# Editing a nanobody against a prenyltransferase alpha-alpha toroid domain-containing protein

Our target was a eukaryotic prenyltransferase alpha-alpha toroid domain-containing protein.

Target sequence: MSALGERCHLYLCCFLNRSKLSIRDNLYKFMLLMKDKSGAFRMHDGGEIDVRACYTAISVASLVNILDDELAKGVGNYIASCQTYEGGIAGEPSAEAHGGYTFCGLAAMVLLNEVEKLDLPSLIGWVAFRQGVECGFQGRTNKLVDGCYSFWQVKYRYRI

Starting nanobody, numbered sequentially along the chain: QVQLQESGGGLVQPGGSLRLSCAASGLTVRILAMGWFRQAPGKEREFVAMIGAKRGSADYADSVKGRFTISRDNGKNTVYLQMDSLKPEDTAVYYCAALWAPKLLLRLIIIKFSWGQGTQVTVSS

Folding the sequences together gives this model.
């Protein structure tokens, strides 16, 4: 799954820096095809919907200036439905929260300007608990999820 | 990077009051939420109170509802925790916490969580 997931991310990211009208129109149509009735996105045809796919779609659409109300429709509500009672965000409703999903969900909500749909006190509590478990470290700053950020930077540079 | 500076801790008798403050400083950043956690000796750090960027969105742990009030000042990244009717079980190191994002770099998001160094609150007769 990791290699397949990376190829789907690469496919979406390859439009980051270039906007020919036909390429942007095709990307927009592709995103609409990947959009689910729940508001979430799939990574590819036949793929699972999850919060990482939502972040990928929203961030790419924002980067190439095709993000609109139709693409954004329902995404924030779906991501909010993935927040667990412990405060983290899962990949789908009723699943277990993980740091990667929590970053992707929160980052997507920042891009959508819909962060208020999340239970922020619970989210902060969940992040604080994981900082104590993961780091064993009385740090002043916790990098919630740098991995997704680094991945996007690498794919952005290739300009496919 | 956000730097958090707490102040206002100290020794107080049961039933007394303290006001904690936390100033966030740093270059251009977007503070998403700020709040307070506490850690008593031998216990895990627990949530106390949080206030979001949206005005009036405050939340409290059940153990402090009605006794503690969180607020933030206008135009500054400073939050306050007014602690009234203090009890011995409120004795802890109180940590300021912030969830923040720097300015978007190439439209990519970085979200970080920062702690202050903590301020001791001791409630003792």
């Amino acid at each position: 799954m990791s290699a397949l997931g990376e190829r789907c991310h690469l496919y979406l990211c390859c439009f980051l820096n270039r906007s020919k009208l036909s390429i942007r129109d095709n990307l927009y149509k592709f995103m609409l095809l990947m959009k689910d009735k729940s508001g979430a996105f799939r990574m590819h045809d036949g793929g699972e919907i999850d919060v990482r796919a939502c972040y990928t779609a929203i961030s790419v659409a924002s980067l190439v200036n095709i993000l609109d109300d139709e693409l954004a429709k329902g995404v924030g509500n779906y991501i909010a439905s993935c927040q667990t009672y412990e405060g983290g965000i899962a990949g789908e409703p009723s699943a277990e929260a993980h740091g990667g999903y929590t970053f992707c969900g929160l980052a997507a909500m920042v891009l959508l300007n819909e962060v208020e749909k999340l239970d922020l006190p619970s989210l902060i509590g969940w992040v604080a608990f994981r900082q104590g478990v993961e780091c064993g470290f009385q740090g002043r700053t916790n990098k919630l999820v740098d991995g997704c950020y680094s991945f996007w930077q690498v794919k952005y540079r290739y300009r496919i | 990077q956000v730097q958090l500076q707490e102040s206002g801790g100290g020794l107080v008798q049961p039933g007394g009051s303290l006001r904690l403050s936390c100033a966030a400083s740093g270059l251009t950043v977007r503070i998403l939420a700020m709040g307070w956690f506490r850690q008593a000796p031998g216990k895990e750090r627990e949530f106390v109170a949080m206030i979001g960027a949206k005005r009036g969105s405050a939340d409290y742990a059940d153990s402090v509802k009605g006794r503690f009030t969180i607020s933030r000042d206008n135009g500054k990244n400073t939050v306050y925790l007014q602690m009234d009717s203090l009890k011995p079980e409120d004795t802890a190191v109180y940590y300021c916490a912030a969830l923040w994002a720097p300015k978007l770099l190439l439209r990519l998001i970085i979200i970080k969580f920062s702690w202050g160094q903590g301020t001791q609150v001791t409630v003792s007769s």

Every structure and binding effect here was computed, not measured.

## Pro102→Ser

Should the binder carry Pro102→Ser, the prediction went, its affinity for the target would rise. Neither residue at this CDR3 position made steady contact, and as the pose shifted, the binder's Ser114 lost its hydrogen bond to target Thr141. Serine may have freed a loop that proline constrained, but the contacts did not explain the gain. This variant became our working design.

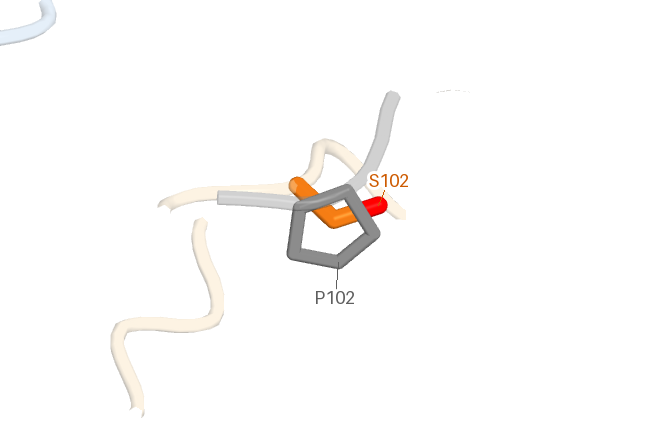
Pro102→Ser, with no target residue close enough to draw; close-ups show the old side chain in gray, the new in orange and target residues in blue. Only one of the repeated predictions is pictured each time, with dashes for its possible hydrogen bonds; the text counts only contacts that most of the models share.

## Leu108→His

Leu108→His appeared to have no real effect on predicted binding. Leucine had no lasting partner at this CDR3 site, whereas histidine rested against target Tyr149. So a new contact need not mean a better design, and we kept leucine.

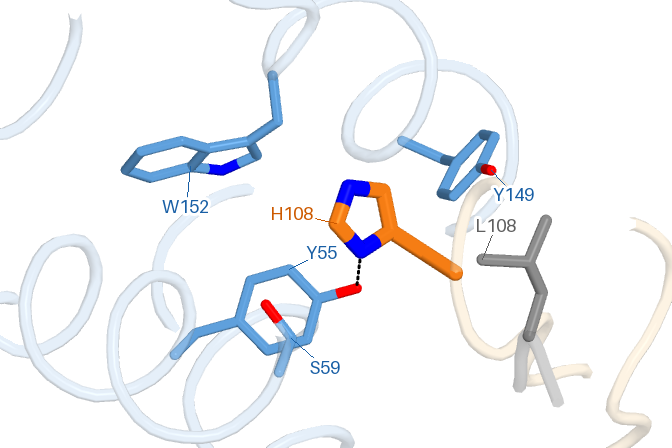
Leu108→His with target Tyr55, Ser59, Tyr149 and Trp152.

## Thr28→Gly

Thr28→Gly, in CDR1, was about binding-neutral in the model. Neither residue engaged the target, so the side chain was presumably dispensable. The binder's Arg107 settled against target Leu63, to no clear benefit, and the working design stood.

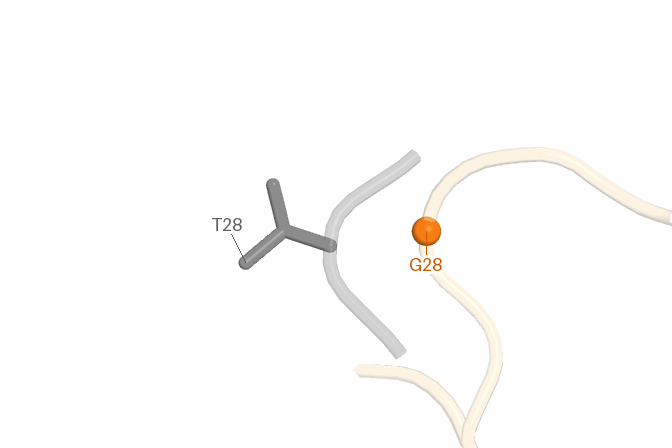
Thr28→Gly, with no target residue near enough to show.

## Leu104→Met

On the matter of Leu104→Met, predicted binding was essentially unaffected. One greasy CDR3 side chain replaced another, and neither held on to the target. Leucine stayed.

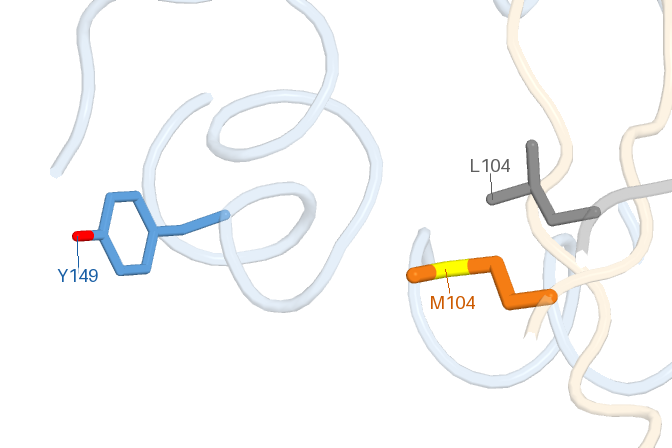
Leu104→Met with target Tyr149.

## Arg30→Tyr, Leu106→Phe and Ile111→Leu

With Arg30→Tyr, Leu106→Phe and Ile111→Leu together, the binder's affinity was expected to fall. In CDR1, Arg30 had hydrogen-bonded to target Asn113, and tyrosine lost that contact. In CDR3, the new Phe106 only grazed target Leu63. The binder's Leu111 kept isoleucine's packing against target Phe103, Leu106 and Ala107, and added a backbone hydrogen bond to target Thr141. The lost arginine bond was one suspect, but this variant could not separate the edits. We kept none.

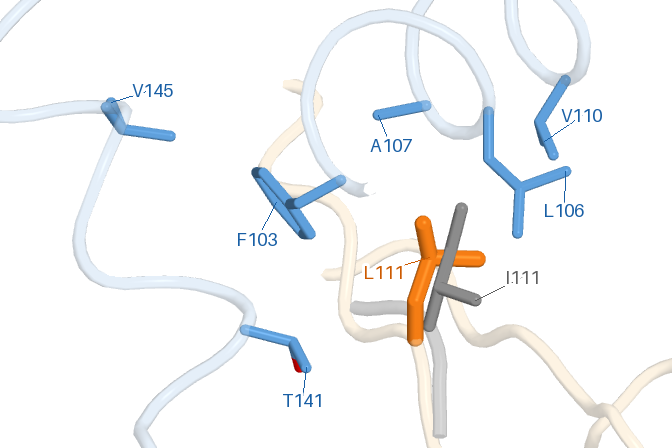
Ile111→Leu with target Phe103, Leu106, Ala107, Val110 and Thr141.

## Arg107→Gly and Leu108→His

Arg107→Gly with Leu108→His appeared to improve predicted binding. Neither original CDR3 residue had a steady contact in the working design; afterwards, glycine brushed target Leu63 and histidine had no regular partner. Remember that histidine alone had been neutral, which pointed to the glycine or the pairing. Perhaps the loop benefited from flexibility or from shedding a charge, though the contacts said little. Both edits entered the working design.

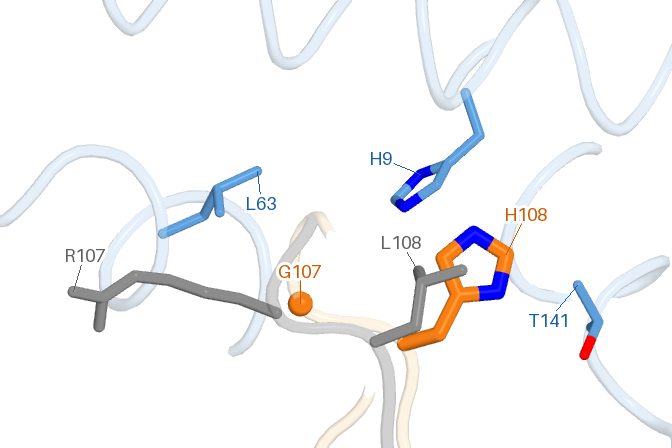
Arg107→Gly and Leu108→His with target His9, Leu63 and Thr141, the old binder laid onto the new pose.

## Leu105→Pro

Leu105→Pro was computed to be roughly binding-neutral. This CDR3 position stayed clear of the target either way, and the loop seemed to tolerate proline's rigidity. The binder's framework Trp115 lost its hydrogen bond to target Gln131 without evident cost. We left the edit behind.

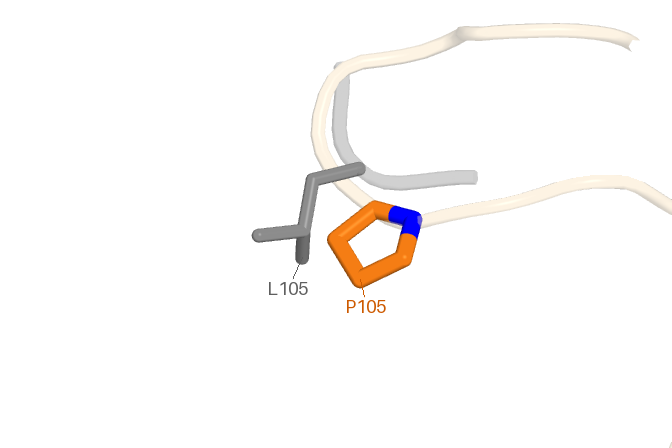
Leu105→Pro, with no target residue within drawing range.

## Phe113→Leu

As for Phe113→Leu, predicted binding improved. Now we were on the interface proper: this CDR3 phenylalanine had packed against Ile124, Val127 and Ala128 on a target helix. Leucine kept those partners, although the binder's framework Phe37 lost touch with Ala128. A smaller, branched side chain probably fitted this nonpolar surface more comfortably than a rigid ring. Leu113 joined the working design.

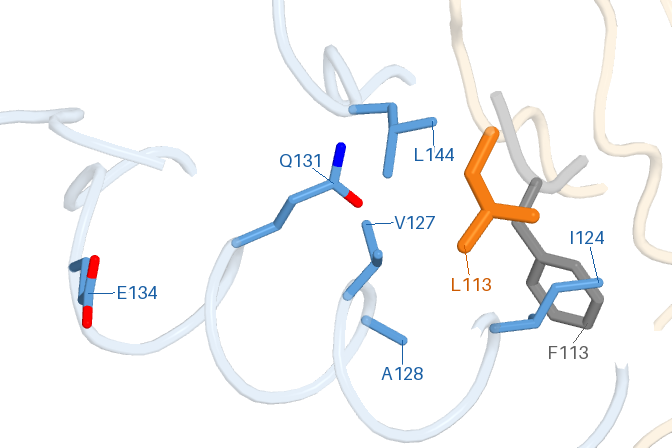
Phe113→Leu with target Ile124, Val127, Ala128 and Gln131.

## Ala53→Met

Should the binder carry Ala53→Met, its affinity was predicted to hold about steady. Alanine at this CDR2 position had no stable contact, and methionine just reached target Glu116. The binder's Lys54 and Arg55 also gained backbone hydrogen bonds with that glutamate, and Arg55 leaned against it. None of this gave a clear advantage, so alanine remained.

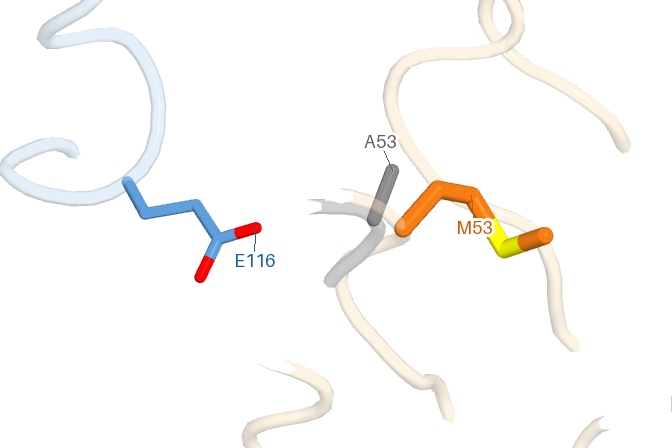
Ala53→Met with target Glu116.

## Arg30→Gln

Arg30→Gln appeared to leave predicted binding much as it was. Arginine had hydrogen-bonded to target Asn113 and the backbone of target Val110; the shorter glutamine merely skimmed Val110. Those bonds therefore looked expendable, which weakened our suspicion that losing them explained the earlier Tyr30 variant. We retained arginine.

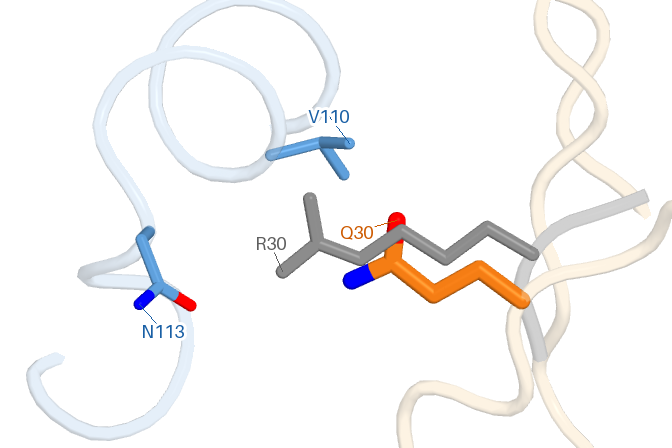
Arg30→Gln with target Val110 and Asn113.

## Leu99→Asn

Leu99→Asn was a large predicted loss for binding. This CDR3 leucine had nestled against target Leu106 and Ile124, and with asparagine no reliable binding arrangement emerged. We could not read new contacts, but burying a polar amide among hydrocarbons is costly, and that was the likely trouble. Leucine stayed.

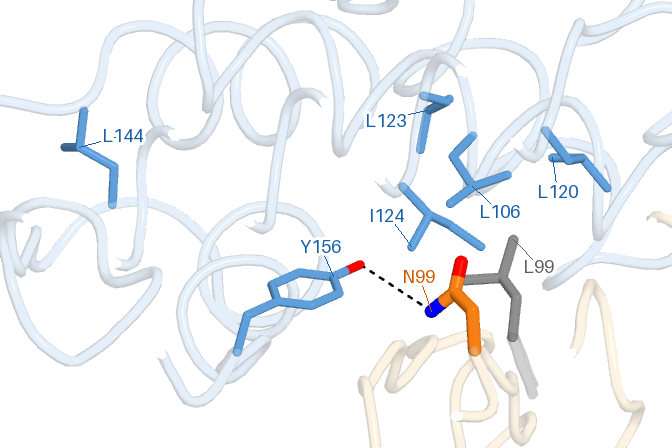
Leu99→Asn with target Leu106, Leu120, Leu123 and Ile124.

## Lys112→Thr and Leu113→Phe

When it came to Lys112→Thr with Leu113→Phe, predicted binding suffered. In CDR3, lysine's glancing contact with target Asp146 gave way to threonine packing against target Lys143. Phenylalanine covered the same helix residues as leucine and added a backbone hydrogen bond with target Asn142. Meanwhile, the binder's Met50 lost target Leu120, and its Ile111 lost target Ala107. The result fitted the earlier preference for Leu113, leaving threonine's share unclear. Neither edit was kept.

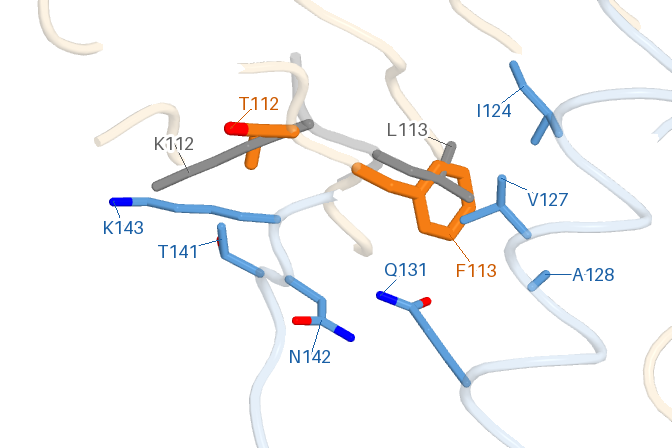
Lys112→Thr and Leu113→Phe with target Ile124, Val127, Ala128, Asn142 and Lys143.

## Leu99→Phe

Should the binder carry Leu99→Phe, the model said, its affinity would fall. The ring kept target Leu106 and Ile124 and even reached target Leu123. Taken with the asparagine result, this suggested that the site needed a nonpolar side chain of suitable size and shape. We stayed with leucine.

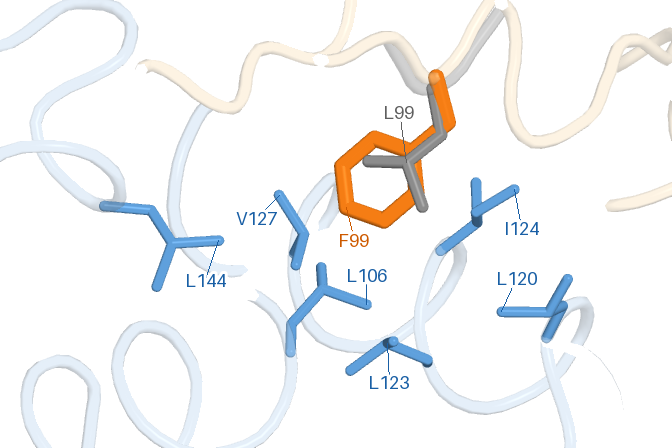
Leu99→Phe with target Leu106, Leu123 and Ile124.

## Leu113→Tyr

Leu113→Tyr appeared to impair predicted binding severely. Tyrosine held target Val127 and Ala128 and hydrogen-bonded to target Gln131, but let go of target Ile124. The binder's Ala101 and Ile109 also lost target Val110 and Ala107, respectively, while its Arg55 gained a salt bridge with target Glu116. The new polar links apparently could not repay the lost nonpolar packing. Leu113 remained.

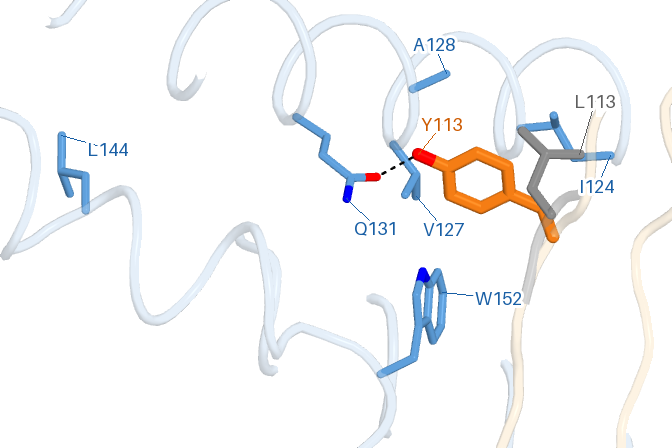
Leu113→Tyr with target Ile124, Val127, Ala128 and Gln131.

## Lys54→Ser, Lys112→Thr and Leu113→Phe

Combining Lys54→Ser, Lys112→Thr and Leu113→Phe was a large loss for modelled binding. In CDR2, Lys54 had hydrogen-bonded to the backbone of target Asn113 and lain against target Glu116; serine kept only a faint touch on the glutamate. The binder's Thr112 had no steady partner, and its Phe113 covered the usual helix patch. Notice that those CDR3 edits had cost less without the serine, which suggested that lysine's reach or charge mattered. The working design was unchanged.

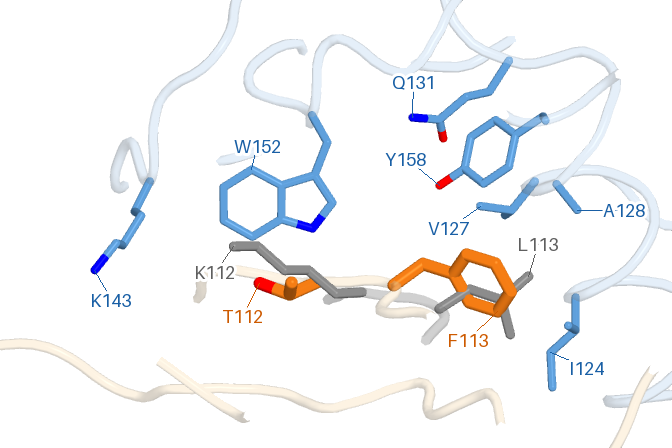
Lys112→Thr and Leu113→Phe with target Ile124, Val127, Ala128 and Lys143.

## Ile111→Phe and Leu113→Phe

On the matter of Ile111→Phe with Leu113→Phe, predicted binding suffered greatly. The binder's Ile111 had sat against target Phe103, Leu106 and Ala107, and its Leu113 against the helix bearing Ile124. With both enlarged, the model found no convincing way to seat the binder. Since earlier designs had accommodated Phe113, crowding by Phe111, or by the rings together, seemed likely. We dropped both.

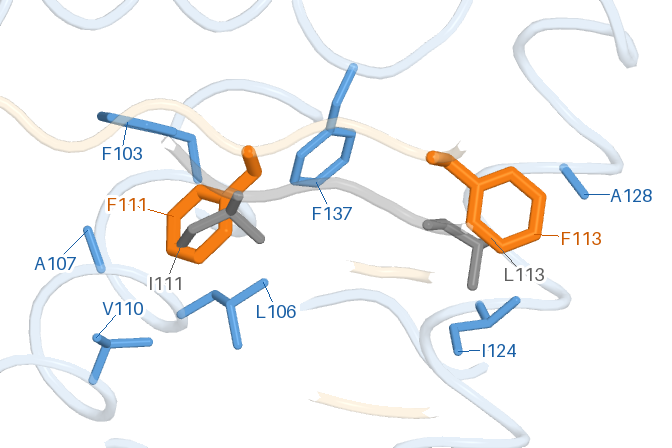
Ile111→Phe and Leu113→Phe with target Phe103, Leu106, Ala107, Ile124 and Ala128.

## Ala53→Met, Ile109→Val and Leu113→Phe

Given Ala53→Met, Ile109→Val and Leu113→Phe, the binder's affinity was expected to fall. Methionine made no steady contact, the CDR3 valine kept isoleucine's hold on target Ala107 and Leu111, and phenylalanine kept leucine's partners. Contacts were reshuffled elsewhere: among other changes, the binder's Phe47 lost target Pro121 and its Met50 lost target Leu120. The return of Phe113 might have been enough to explain the drop, so valine's effect stayed unknown. None was carried forward.

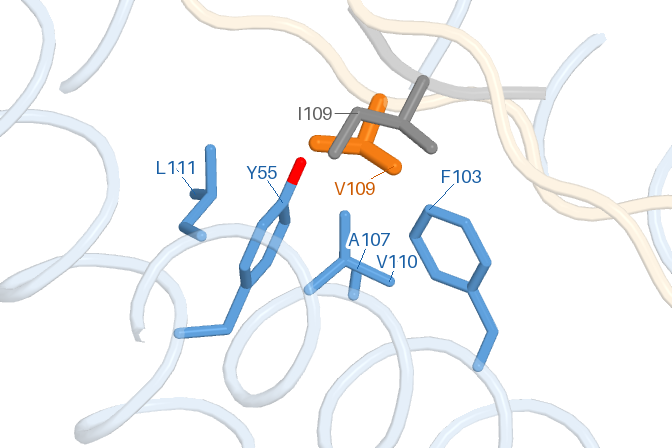
Ile109→Val with target Phe103, Ala107, Val110 and Leu111.

## Arg55→Ser, Lys103→Ile and Ile111→Leu

Arg55→Ser, Lys103→Ile and Ile111→Leu together appeared to improve predicted binding. In CDR2, arginine had lacked a steady contact, whereas serine hydrogen-bonded to target Glu116 through both side chain and backbone. The binder's Ala53 and Lys54 gained backbone hydrogen bonds with Glu116 too. In CDR3, lysine had grazed target Ser62 and Leu111, while Ile103 grazed the nonpolar target Val110 and Leu111. The binder's own Leu111 kept isoleucine's partners and reached target Phe137.

A short hydrogen-bond donor suits a nearby carboxylate, and leucine suits a greasy hollow. But no edit was isolated, and Ile111→Leu had also featured in a poorer variant, so the credit went to the set. We kept them all.

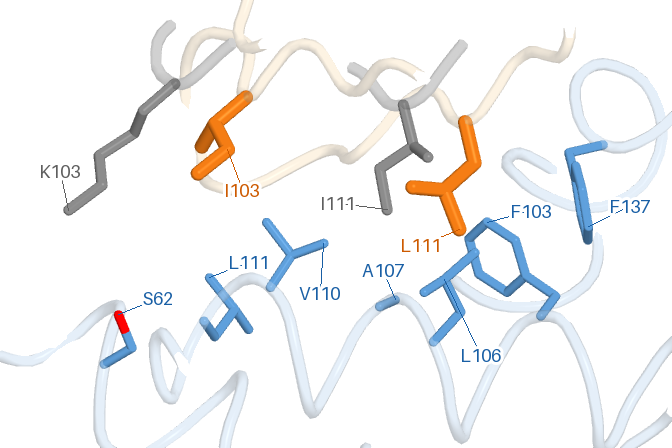
Lys103→Ile and Ile111→Leu with target Ser62, Phe103, Leu106, Ala107, Val110, Leu111 and Phe137.

## What this target wanted

That variant was the best overall, with a confidently modelled interface and far better predicted binding than the start. It carried Arg55→Ser, Pro102→Ser, Lys103→Ile, Arg107→Gly, Leu108→His, Ile111→Leu and Phe113→Leu.

Final sequence: QVQLQESGGGLVQPGGSLRLSCAASGLTVRILAMGWFRQAPGKEREFVAMIGAKSGSADYADSVKGRFTISRDNGKNTVYLQMDSLKPEDTAVYYCAALWASILLLGHIILKLSWGQGTQVTVSS

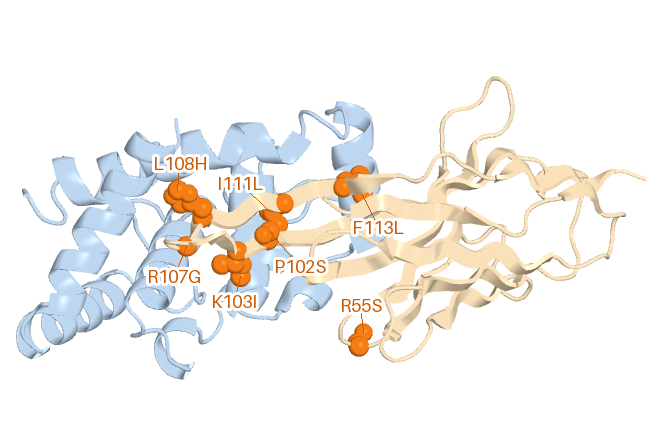
The final complex, with the target in pale blue, the binder in pale orange and side chains that differ from the start as orange spheres.

So what did the predictions favor? Above all, medium-sized aliphatic side chains from CDR3 against the target's nonpolar helices. They favored leucine at binder position 99, facing target Leu106 and Ile124, and at 113, facing target Ile124, Val127 and Ala128. Leucine or isoleucine served at binder 111, against target Phe103, Leu106 and Ala107. The binder's Leu32, Phe37, Phe47, Met50, Ile109 and Trp115 extended this nonpolar face, though none was edited alone.

At the polar edge, the predictions favored keeping the binder's Lys54 beside target Asn113 and Glu116 and, as part of a set, placing Ser55 by that glutamate. Within the CDR3 loop they favored Ser102 and the Gly107–His108 pair, for reasons the contacts left open.

They argued against asparagine or phenylalanine at binder 99, aromatic rings at 113 and probably 111, and trading the nonpolar fit for extra hydrogen bonds or a salt bridge.